Fitting a minibinder to a phage protein

This site on a phage protein poses a mixed chemical problem. One part offers aromatic and aliphatic side chains among small polar groups, while another sets tyrosines among positively charged arginines and lysines. A binder has to cover the greasy surfaces without leaving buried polar groups unpaired. All structures and effects on binding described here are a computer model's plausible guesses, not measurements.

Target sequence: MNAAENLFTGFEDLGDDFATVEINNEAPKTLEDVSMGARPNSRKEVKLYRDKCTKCAGTGLYRGPSSYGRACFACGGVGYKEYKTSPEQRAKSRAKAAEKRIEKICSAAQERDLKIKAFEAAHPDIIEWWTGNSFSFAQSLQESLYKYGSLTENQIAAAKRAIENLAKYREKVAAQEAAAPTLDISGIEKAFEKAKESGIKRPKIRLAGEGEEPLIVVVKEASAHSRNAGSLYVLGDIYLGRITNGKFIKSRDCTDTEHDDVLKMFEKPMESAVAYGRKTGQCSCCGRELTNHASIEMGIGPICAGKFFG

Starting binder, 66 residues: DDDREEQLAFLRNLFRRRGFTPDDFFYFTEVLLGRDDEELAFISEEEFERRFEEYRARGLLPFRRR

The binder's second helix lies against target F135, N165, Y169 and R227, while its acidic third helix faces target Y233, Y239 and R252. Each trial mutates the current lead, which at first is this starting binder.

Trial 1. Problem: What does D24Y/E30Q/G34A do in and just after the second helix? Solution: It is predicted to be severely damaging. In the current lead, binder D24 hydrogen-bonds to target S136, binder E30 forms a salt bridge with target R227, and the backbone of binder G34 bonds to target R252. The variant cannot be placed reliably, so no single mutation can be blamed.

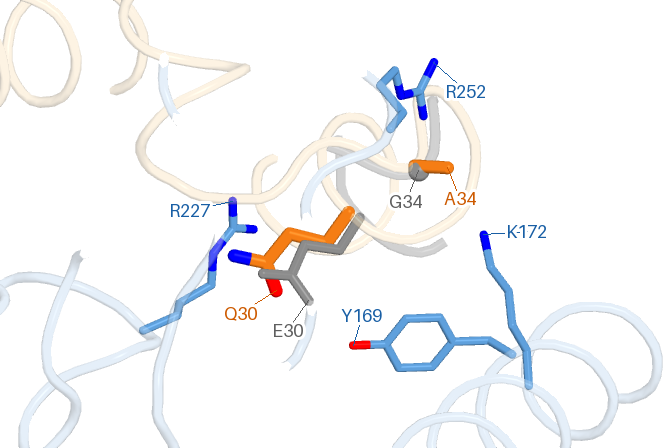
E30Q and G34A overlaid near target Y169, R227 and R252, with old side chains gray, new ones orange and target residues blue. In every panel, a dashed line is a polar contact in that particular model; the text goes by what most predictions agree on, which may be fewer bonds.

Trial 2. Problem: How does R4Y/E5Y/F26E, spanning the first two helices, fare? Solution: This set is also predicted to be severely damaging, and yields no dependable placement. It removes the charge that pairs binder E5 with target R202, and the binder F26 ring that rests against target Y169 and R227. Either loss could outweigh relieving the repulsion between binder R4 and target K220.

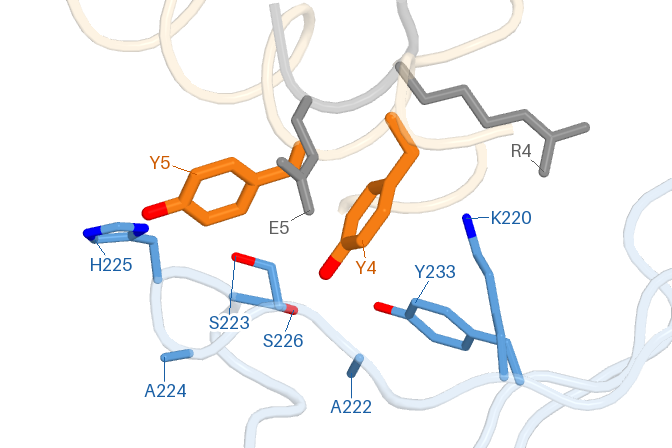
R4Y and E5Y overlaid near target K220, S223, S226 and Y233.

Trial 3. Problem: What follows from R64K in the binder's tail? Solution: The mutation is predicted to be damaging. Lysine keeps the backbone hydrogen bond to target S136 and adds packing against target S136 and S140. Elsewhere, however, binder D36 loses its salt bridge to target R242 and the second helix loses some packing, which may explain the cost.

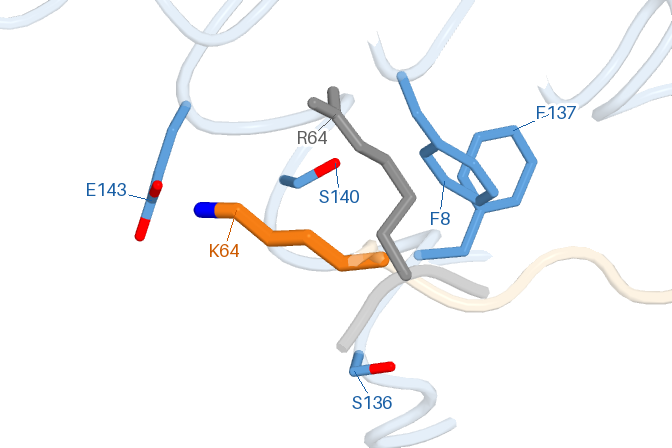
R64K beside target S136, F137 and S140.

Trial 4. Problem: What does F42Y do in the third helix? Solution: It is predicted to be advantageous and enters the current lead. Phenylalanine only grazes target Y239, whereas tyrosine settles against it, perhaps because a hydroxyl-bearing ring suits these partly polar surroundings. Binder D36 also gains a hydrogen bond to target N228, although binder G34 loses its bond to target R252.

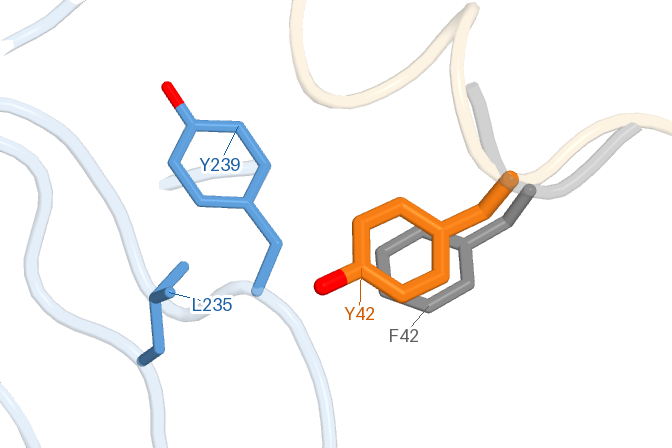
F42Y beside target L235 and Y239.

Trial 5. Problem: How does the binder respond to N13R/D37E/I43M? Solution: The combination is predicted to be advantageous, and all three mutations are carried forward. In the third helix, the longer binder E37 keeps hydrogen bonds to target S226 and the target R227 backbone, but lacks aspartate's salt bridge to that arginine. Binder positions 13 and 43 make no lasting contact before or after. The binder shifts, and the contacts do not explain the gain.

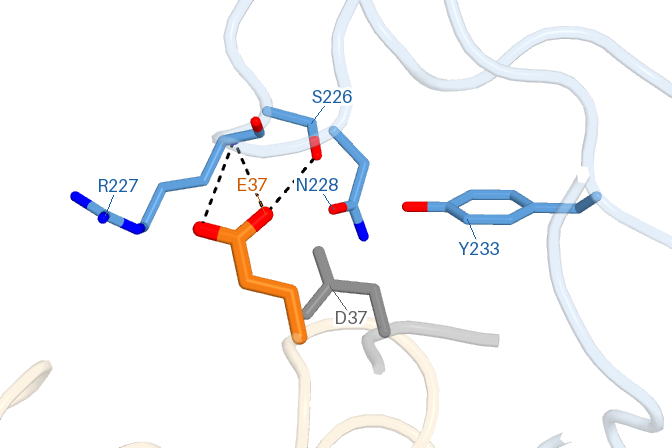
D37E beside target S226, R227 and N228.

Trial 6. Problem: What happens with D24F/E38D? Solution: The pair is predicted to be severely damaging. Phenylalanine cannot make aspartate's hydrogen bonds to target S136 and hardly reaches target F135. The shorter binder D38 still lies against target Y233 and Y239 and adds a hydrogen bond to the former. The binder moves, and either mutation could be responsible.

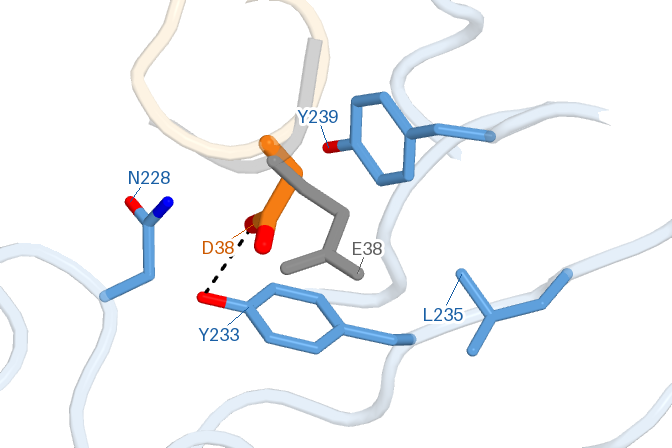
E38D beside target Y233, L235 and Y239.

Trial 7. Problem: Where does F15Y/D24N/R64K leave the design? Solution: The set is predicted to be tolerated, with no clear change, so the current lead stays. Binder N24 keeps a hydrogen bond to target S136, suggesting that this position can do without a charge. Binder positions 15 and 64 have no steady contact in either design, which may be why R64K carries no evident cost here.

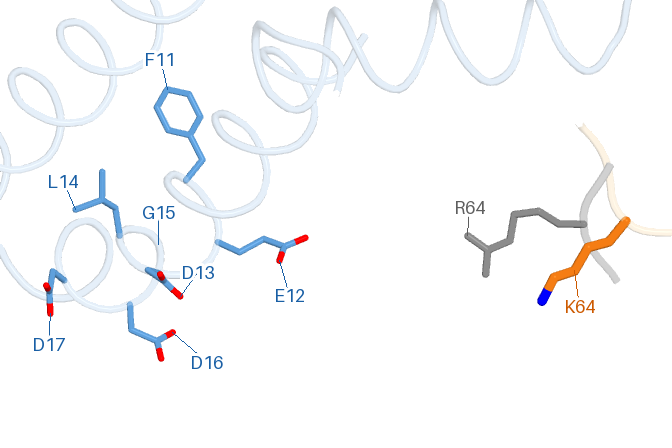
R64K with target F11, L14 and nearby residues.

Trial 8. Problem: What is the effect of L32E, late in the second helix? Solution: It is predicted to be severely damaging. Leucine only brushes target N165, while glutamate hydrogen-bonds to it. But the binder shifts, and its Y27 loses packing against target A162 and N165. A new polar bond probably cannot repay the disturbed fit of that ring.

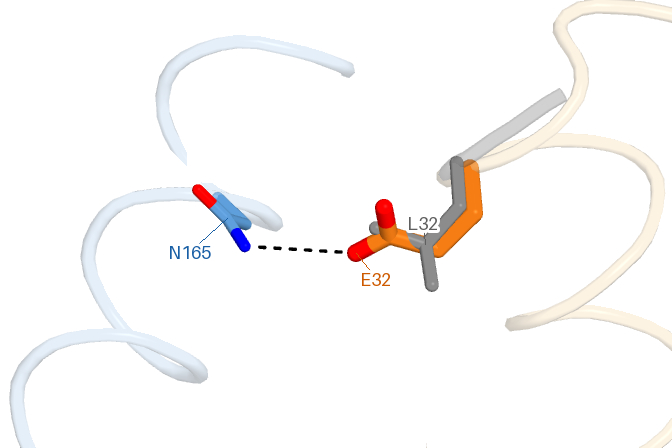
L32E beside target N165.

Trial 9. Problem: How does L61I in the tail fare? Solution: The swap is predicted to be tolerated, bringing no gain, and is not kept. Although the binder shifts, neither isomer holds a contact with the target, so the branching of this side chain seems to matter little.

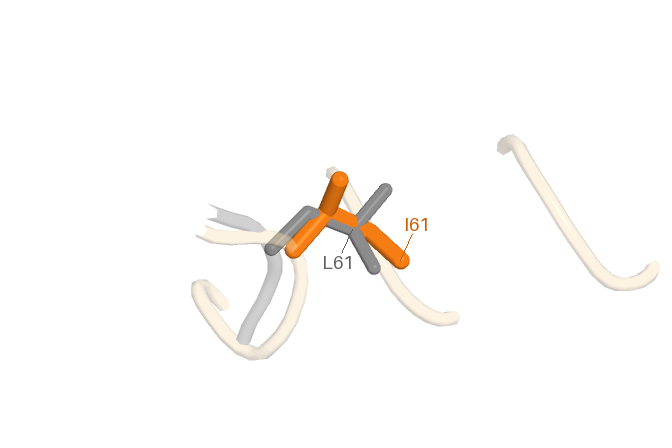
L61I, with no target residue close enough to draw.

Trial 10. Problem: What comes of removing a charge from the fourth helix with E45Q? Solution: The mutation is predicted to be neutral, and the current lead stands. The binder's placement changes, but neither the acid nor the amide steadily engages the target.

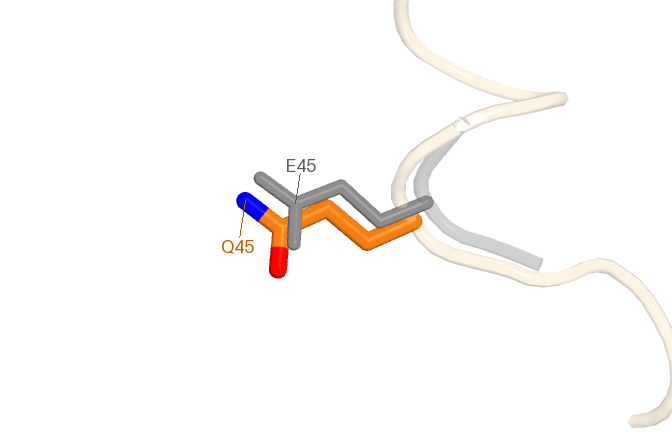
E45Q, with no target residue close enough to draw.

Trial 11. Problem: What does E38D/R56K/R64S do? Solution: Together these are predicted to be severely damaging. Binder D38 again adds a hydrogen bond to target Y233 as the binder shifts, while binder positions 56 and 64 lack stable contacts before and after. E38D is shared with trial 6, so suspicion falls on the shortened acid, though neither trial isolates it.

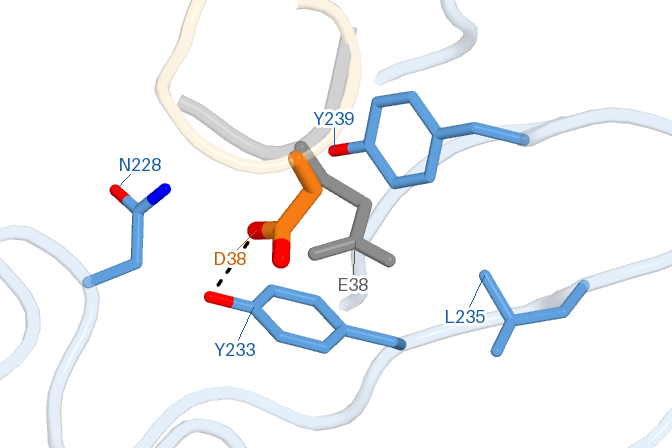
E38D beside target N228, Y233 and Y239.

Trial 12. Problem: How does the design respond to D24Q/F63M? Solution: The pair is predicted to be advantageous, giving a new current lead. Binder Q24 gives up aspartate's hydrogen bonds to target S136 and lies against target F135 and F137. Binder T21 and D23 switch their hydrogen bonds from target S134 to target S136, plausibly filling the vacancy. Binder M63, like the phenylalanine before it, only skims target F137. The visible changes centre on the glutamine, but the credit belongs to the pair.

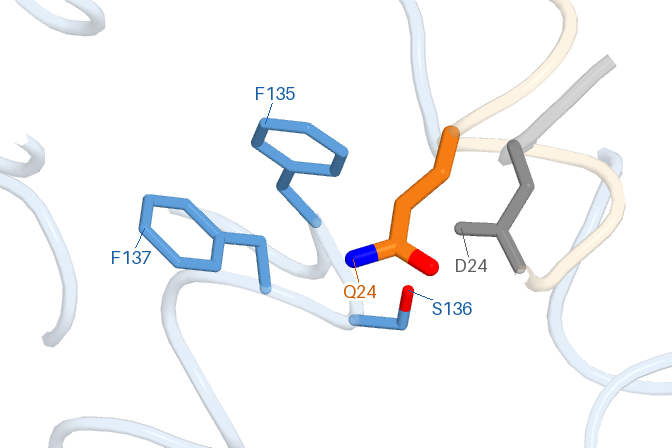
D24Q beside target F135, S136 and F137.

Trial 13. Problem: What happens when L61I/M63F returns a ring to the tail? Solution: This is predicted to be tolerated, without clear benefit, and is not adopted. Binder F63 now rests against target F135 and F137, while binder position 61 stays out of contact. Binder Q24 loses its packing with target F135, and binder R66 lets go of target Y148 and S150, so gains and losses may cancel.

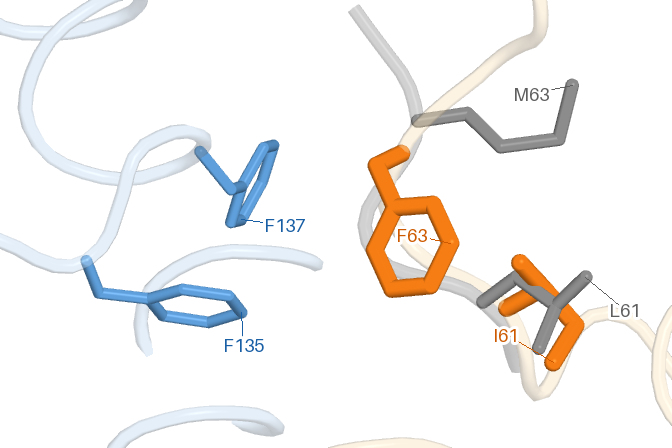
M63F and L61I with target F135 and F137.

Trial 14. Problem: What does R18M/E53V do in the first and fourth helices? Solution: It is predicted to be damaging. Neither position has a steady target contact before or after, although binder R66 loses its hold on target S150 and T152. Replacing charged residues with greasy ones might affect the binder's own structure, but the contacts give no direct explanation.

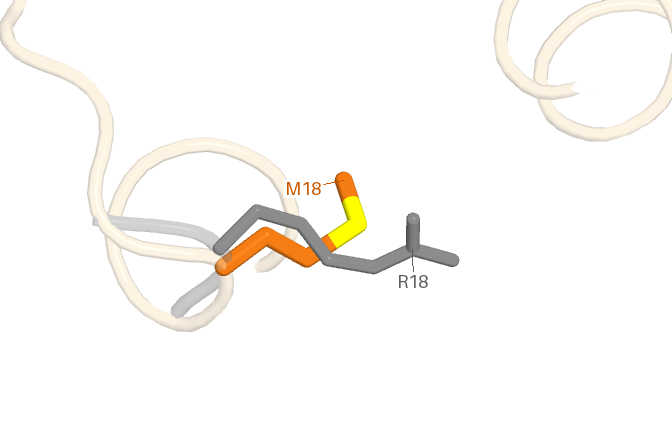
R18M, with no target residue close enough to draw.

Trial 15. Problem: What follows from adding a hydroxyl with F26Y? Solution: The mutation is predicted to be severely damaging. In the current lead, binder F26 nestles among target L7, F8, F11, Y169 and R227. The variant docks differently, with its tyrosine against target S136 and F137. The largely nonpolar pocket probably lacks room or a bonding partner for the hydroxyl.

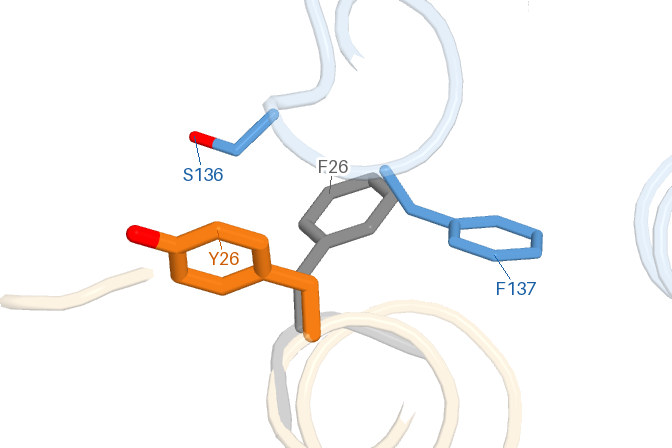
F26Y beside target S136 and F137, with the two binders overlaid.

The best design is the current lead from trial 12, carrying N13R/D24Q/D37E/F42Y/I43M/F63M. It is predicted to be far better than the start, and its interface is modelled with confidence.

Final binder: DDDREEQLAFLRRLFRRRGFTPDQFFYFTEVLLGRDEEELAYMSEEEFERRFEEYRARGLLPMRRR

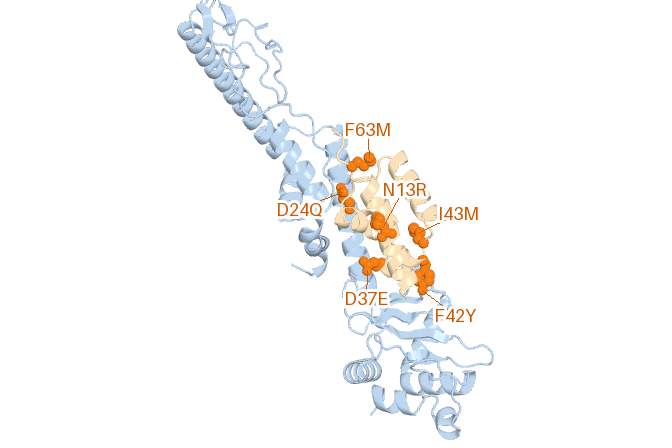
The final complex, with the target pale blue, the binder pale orange and side chains that differ from the start as orange spheres.

The predictions favor a hydrophobic face on the binder's second helix: F26 in the pocket around target F8 and F11, with binder Y27 and V31 against target N165 and L166. Beside it, binder T21 and D23 supply hydrogen bonds to target S136. Binder position 24 accepts an acid or an amide, with glutamine in the best design, while aromatic rings there appear only in combinations that fare much worse.

Around the third helix, the favored binder is acidic: its D36 pairs with target R242, its E37 bonds to target S226, and its E38 and E39 lie against target Y239. Tyrosine is preferred to phenylalanine at binder position 42, which meets that same ring. The predictions argue against tyrosine at binder position 26, glutamate at 32 and, less certainly, aspartate at 38. An added hydrogen bond is worth judging by what the rest of the interface gives up for it.